User: The target is a HicA family toxin from a type II toxin-antitoxin system: MANRNTLHSNKLDAFRKWLIKDGWTIEEPKGIWEVLRAKKAGRQNPLIVYQKMNKEHLSVLDRDIDVIKRFLQEK

The starting design is an 86-residue minibinder: SSARDRRLMRIINRLIDILEAFFDFALENRDERLIDEMQRTAARAMRMSLEDAVRFLARGVREVGRDIARVIARKRAASGEGAASQ

Where do they meet?

Reply: The binder's first two helices cover a site made largely of loops. Target Ile32, Trp33, Tyr50, Met53 and Leu61 offer hydrophobic surface, while target Lys52, Asp62 and Arg63 supply charges. All structures and binding effects here are computed estimates, with no experimental test behind them. Each step makes substitutions in the parent, the best binder design up to that point.

User: What does p.Phe23Met + p.Glu32Gln do?

Reply: It underperforms the parent in silico. Binder Phe23, in helix 1, lies against target Trp33, Tyr50 and Lys52, and binder Glu32, in helix 2, forms a salt bridge with target Arg63. The variant has no reliably predicted placement. Losing the ring, the charge or both could be responsible.

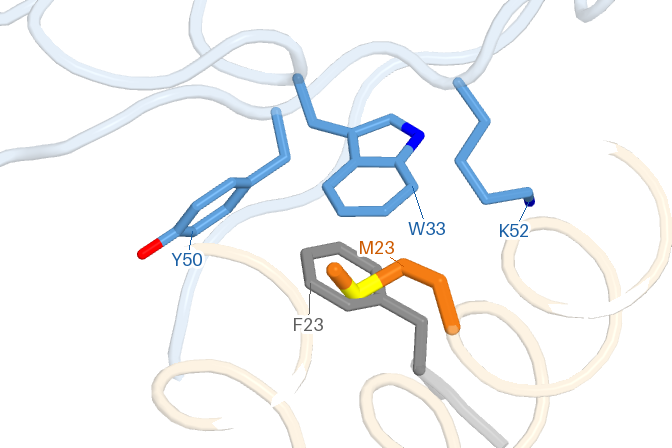
Binder p.Phe23Met is shown with the old side chain in gray, the new one in orange, and target Trp33, Tyr50 and Lys52 in blue. These views use one predicted model apiece and draw its polar contacts as dashes; only those that persist from model to model count as bonds in the text.

User: And p.Glu20Asp + p.Leu27Ile?

Reply: This pair also underperforms in silico. In helix 1, binder Glu20 touches target Trp33 and Lys52 and hydrogen-bonds to the target's Met53 backbone, while binder Leu27 meets target Tyr50 and Leu61. Shorter reach or altered branching might disturb these contacts, but the variant's pose is too uncertain to tell.

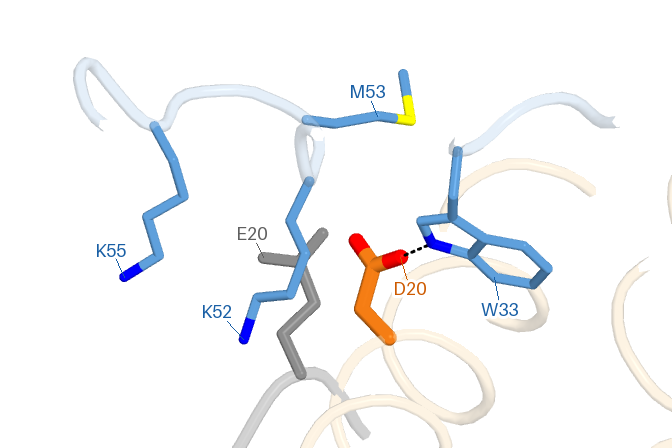
Binder p.Glu20Asp appears with target Trp33, Lys52, Met53 and Lys55.

User: What about p.Glu20Gln alone?

Reply: In silico, it underperforms. Glutamine keeps glutamate's length and removes its charge, and the complex is no longer modelled with confidence. An amide at this length may suit the area by target Lys52 and Met53 poorly, though the contacts cannot confirm that.

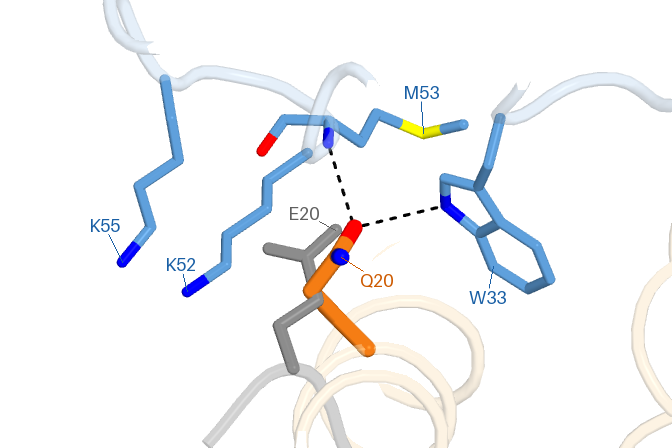
Target Trp33, Lys52, Met53 and Lys55 are drawn around binder p.Glu20Gln.

User: How does p.Ile16Trp fare?

Reply: It outperforms the parent in silico and is carried forward. Binder Ile16, in helix 1, only grazes target Met53, whereas tryptophan rests against both target Trp33 and Met53. The broad indole ring probably covers hydrophobic surface that isoleucine cannot reach.

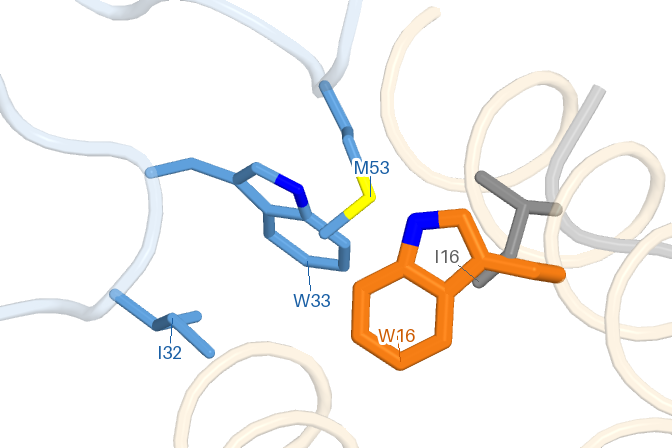
Binder p.Ile16Trp is shown beside target Ile32, Trp33 and Met53.

User: What happens with p.Gln39Thr + p.Ala43Val?

Reply: The variant underperforms by a wide margin in silico. Binder Gln39, in helix 2, lies along target Gly31, Ile32 and Trp33 and hydrogen-bonds to the backbone of the latter two. Binder Ala43 touches target Ile32. No dependable pose emerges after the change. Threonine may be too short for those bonds, or valine too bulky.

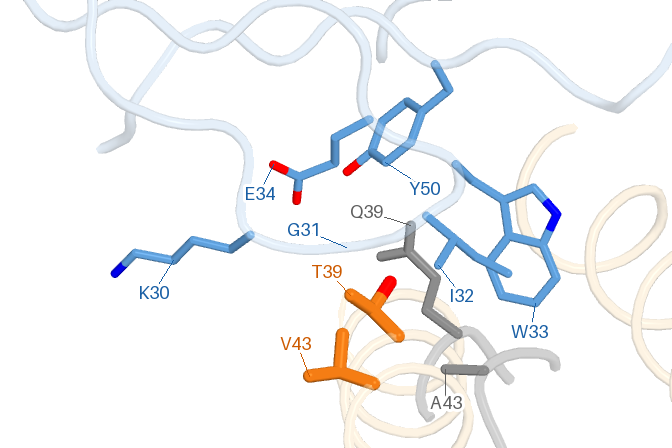
Binder p.Gln39Thr + p.Ala43Val appears with target Gly31, Ile32, Trp33 and Tyr50.

User: And p.Ala43Met by itself?

Reply: That underperforms in silico. Methionine keeps the contact with target Ile32 and adds target Gly31. Binder Trp16 gains target Ile32 and binder Glu32 gains target Leu61, but binder Gln39 stops packing against target Ile32. The added bulk may disturb the fit more than the new contacts help it.

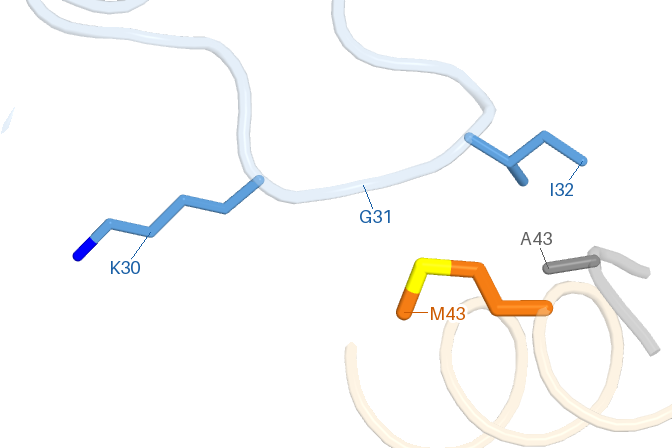
Binder p.Ala43Met is drawn with target Lys30, Gly31 and Ile32.

User: What does p.Ala42Glu give?

Reply: It underperforms heavily in silico. Binder Ala42, in helix 2, sits against target Ile32 and Trp33, and with glutamate there the binder cannot be placed reliably. A larger, charged group is probably hard to accommodate in this tight, nonpolar spot.

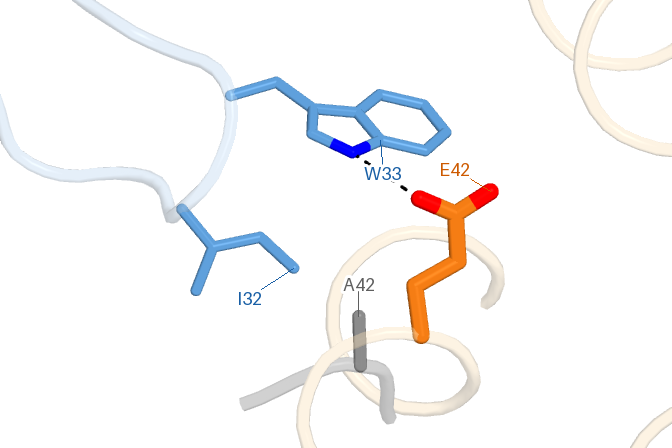
Target Ile32 and Trp33 are shown with binder p.Ala42Glu.

User: How about p.Phe23Arg?

Reply: In silico, it greatly underperforms the parent. The binder's phenylalanine contacts target Trp33 and Tyr50, while the arginine variant has no trustworthy pose. A flexible, charged chain is likely a poor replacement for a ring in this aromatic cluster.

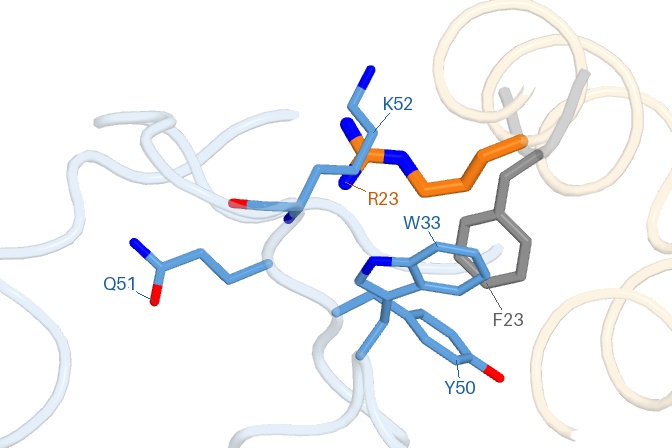
Binder p.Phe23Arg is laid onto the parent's pose, with target Trp33, Tyr50, Gln51 and Lys52.

User: What comes of p.Ala42Arg + p.Met46Thr?

Reply: Together they underperform severely in silico. In the parent, binder Ala42 meets target Ile32 and Trp33, and binder Met46, one turn along, just brushes target Ile32. The variant's placement is uncertain. Crowding by arginine is plausible, but the step does not separate it from the threonine's effect.

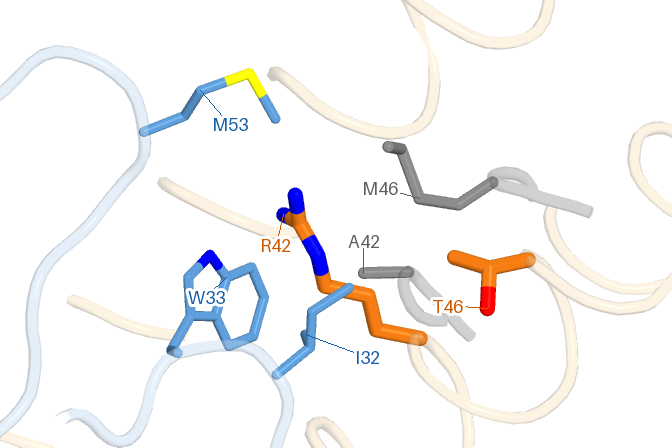
Binder p.Ala42Arg + p.Met46Thr appears beside target Ile32, Trp33 and Met53.

User: And p.Leu19Trp + p.Leu27Arg?

Reply: This step underperforms sharply in silico. These two helix 1 leucines touch target Trp33 and Tyr50, respectively, and no convincing complex is predicted once they are replaced. Tryptophan could overfill its space, and arginine could bring charge into a nonpolar contact.

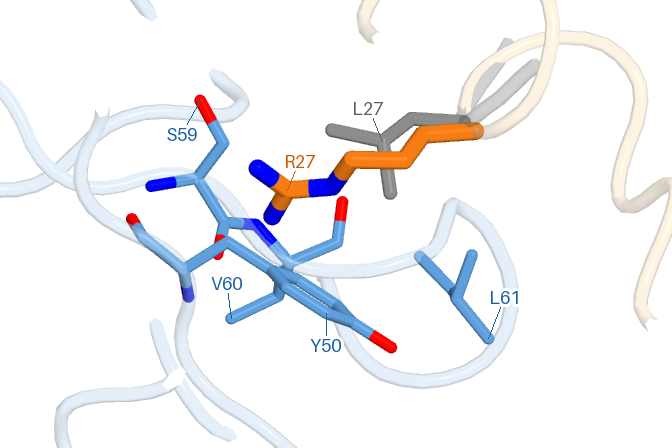
Binder p.Leu27Arg is overlaid on the parent's pose, with target Tyr50, Ser59, Val60 and Leu61.

User: What does p.Glu20Asn do?

Reply: It outperforms in silico, joining Trp16 in the parent. Asparagine keeps the contact with target Lys52 and the hydrogen bond to the target's Met53 backbone, but gives up glutamate's packing and hydrogen bond with target Trp33. Binder Leu19 also loses that tryptophan, while binder Asn13 gains a hydrogen bond to target Asn54.

A short amide may let helix 1 settle better along this loop. Glutamine and aspartate appear on an earlier parent, the latter with a second substitution, so comparisons with them are loose.

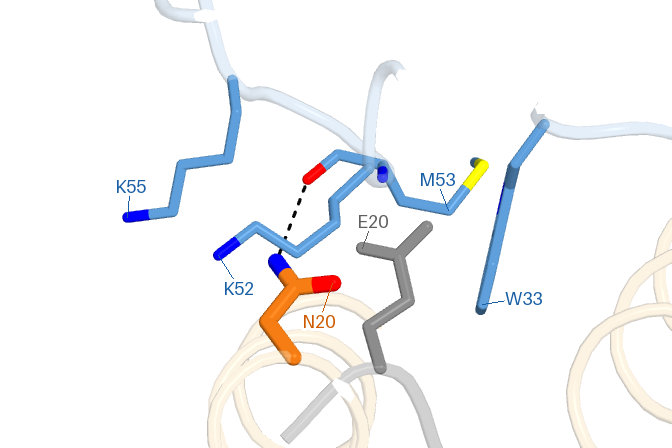
Binder p.Glu20Asn is shown among target Trp33, Lys52, Met53 and Lys55.

User: How does p.Ala42Ile compare?

Reply: It underperforms by a large margin in silico. Alanine touches target Trp33 in this parent, and isoleucine reaches target Ile32 too. Packing also grows at target Lys52, Leu61 and Asp62. However, binder Asn13 loses its hydrogen bond to target Asn54, binder Gln39 loses its bond to the target's Ile32 backbone, and binder Ala43 leaves that same residue. Even hydrophobic bulk here seems to shift the binder out of position.

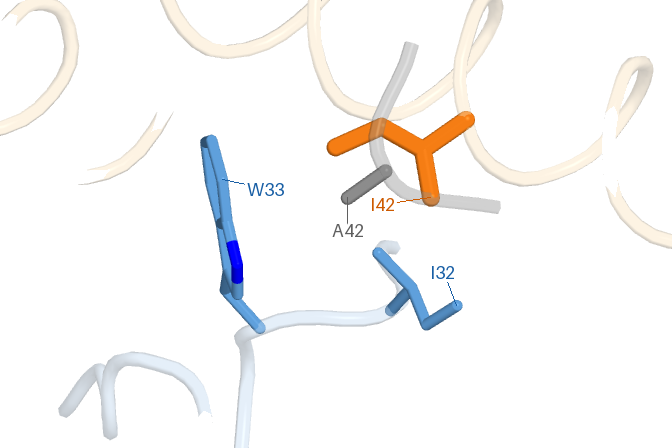
Binder p.Ala42Ile is drawn next to target Ile32 and Trp33.

User: What about p.Asp24Arg?

Reply: The variant strongly underperforms in silico. Binder Asp24, in helix 1, forms a salt bridge with target Lys52. Reversing the charge presumably turns attraction into repulsion, although there is no reliable pose to show it.

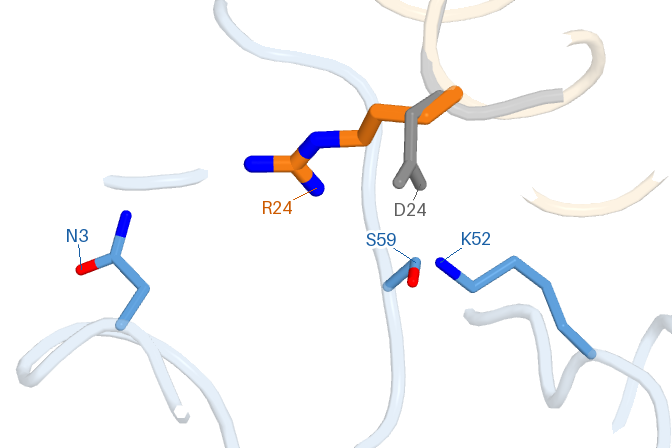
Binder p.Asp24Arg is placed on the parent's pose, with target Asn3, Lys52 and Ser59.

User: And p.Trp16Leu?

Reply: In silico, it underperforms by a long way. The ring lying against target Trp33 and Met53 is gone, and the binder's position becomes uncertain. Both leucine and isoleucine trail tryptophan here, suggesting that a large, flat surface matters beyond hydrophobicity alone.

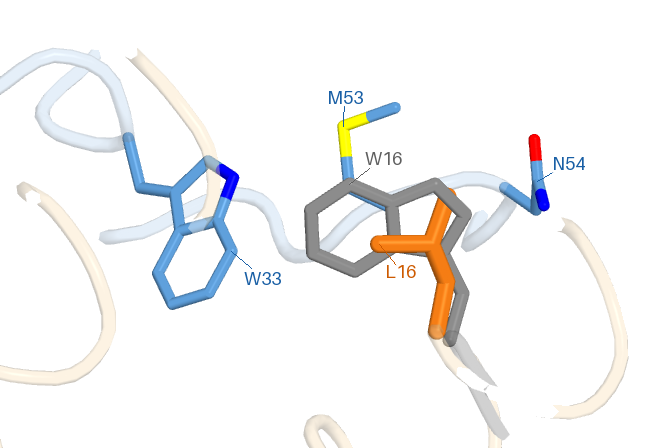
Binder p.Trp16Leu is superimposed on the parent's pose, with target Trp33, Met53 and Asn54.

User: What is the effect of p.Arg30Lys?

Reply: It underperforms the parent in silico. Binder Arg30, in the loop between helices 1 and 2, forms a salt bridge with target Asp62 and lies against target Arg63 despite their like charges. Lysine only skims target Arg63, so it appears to keep the positive charge without the compensating contacts.

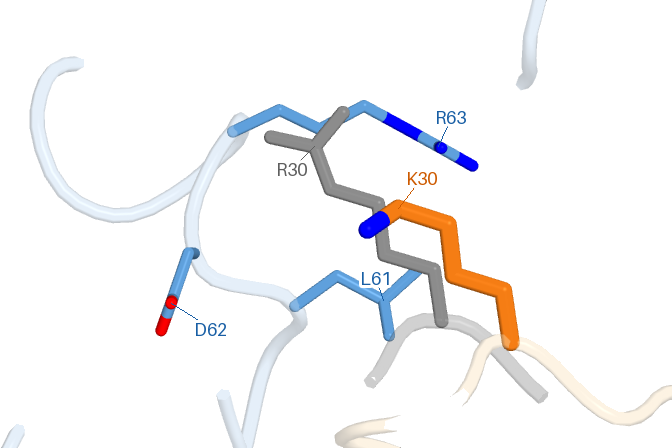
Binder p.Arg30Lys appears with target Leu61, Asp62 and Arg63.

User: How does p.Arg30Asn + p.Met46Val fare?

Reply: The pair outperforms in silico, and both are kept. Binder Asn30 trades the salt bridge for hydrogen bonds to the backbone of target Asp62 and Arg63, still touching the latter without a like charge. Binder position 46 switches from target Met53 to target Ile32. Binder Leu27 also gains a backbone-to-backbone hydrogen bond with target Asp62, and binder Glu32 reaches target Leu61. A better-seated loop could explain the gain, but neither substitution can be credited alone.

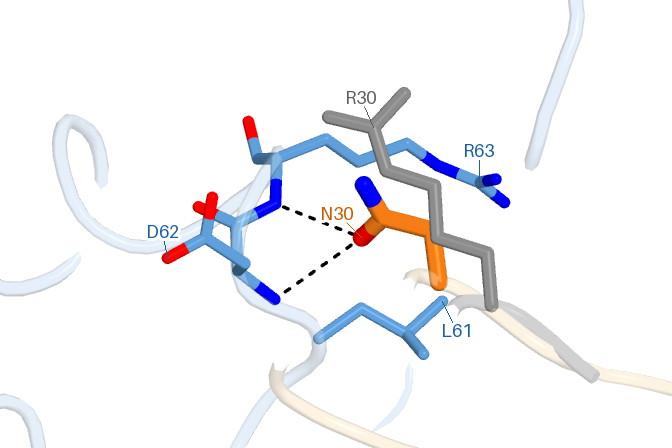
Target Leu61, Asp62 and Arg63 are drawn with binder p.Arg30Asn.

User: What happens with p.Leu27Val + p.Glu32Ile?

Reply: This combination underperforms in silico. Binder Val27 keeps the backbone bond to target Asp62 but loses leucine's packing with target Tyr50 and Leu61. Binder Ile32 still touches target Leu61 but cannot form the salt bridge to target Arg63. Packing against target Ile32 also passes from binder Gln39 to binder Ala42. Either the shorter reach or the lost charge could account for the decline.

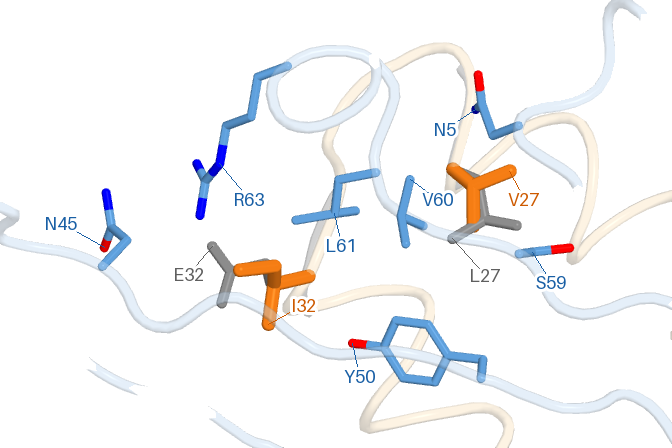
Binder p.Leu27Val + p.Glu32Ile is shown with target Tyr50, Val60, Leu61 and Arg63.

User: And p.Met38Ile + p.Glu51Ala?

Reply: It outperforms in silico and becomes the parent. Binder Met38, in helix 2, hardly reaches target Trp33, whereas isoleucine packs against it. Binder Asp24 adds packing with target Lys52, as does binder Ile35 with target Leu61. Binder position 51, in helix 3, has no consistent target contact before or after. Closer packing is a plausible cause, though an indirect contribution from the alanine remains possible.

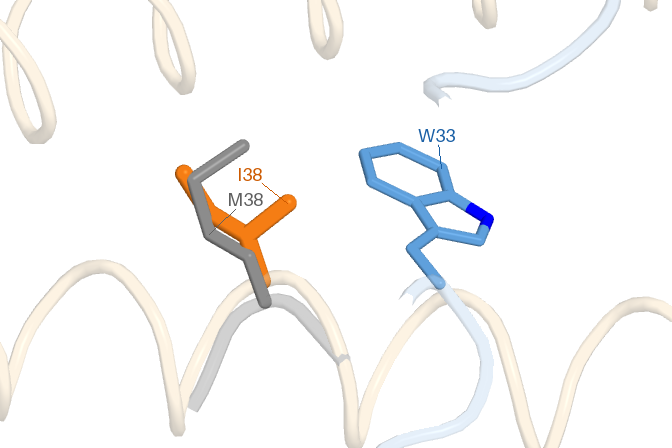
Binder p.Met38Ile appears beside target Trp33.

User: Which design is best overall?

Reply: The design carrying p.Ile16Trp + p.Glu20Asn + p.Arg30Asn + p.Met38Ile + p.Met46Val + p.Glu51Ala far outperforms the start in silico, and its interface is predicted with confidence.

Its sequence is: SSARDRRLMRIINRLWDILNAFFDFALENNDERLIDEIQRTAARAVRMSLADAVRFLARGVREVGRDIARVIARKRAASGEGAASQ

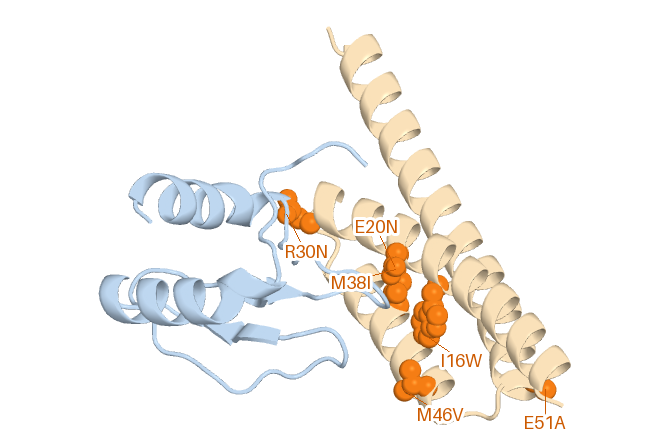
The whole final complex shows the target in pale blue and the binder in pale orange, with side chains that differ from the start as orange spheres.

User: What does this target want from a binder?

Reply: The predictions favor hydrophobic cover around target Trp33 and Tyr50, with aromatic rings at binder positions 16 and 23. Binder Leu27, Ile35, Ile38 and Val46 extend that cover, though none is tested alone. Alanine is favored at binder positions 42 and 43, close against the target's Ile32 and Trp33 loop.

Around this core, the models favor amides that hydrogen-bond to the target's backbone: binder Asn20 and, on evidence from paired substitutions, Asn30 and Gln39. They also favor acids facing the target's positive charges, most clearly binder Asp24 at target Lys52 and less certainly binder Glu32 at target Arg63.

In the binder, the predictions argue against enlarging position 43 and especially 42, removing the ring at 16 or 23, reversing the charge at 24, and placing lysine at 30. Extra packing is not predicted to pay when it comes at the cost of the existing fit.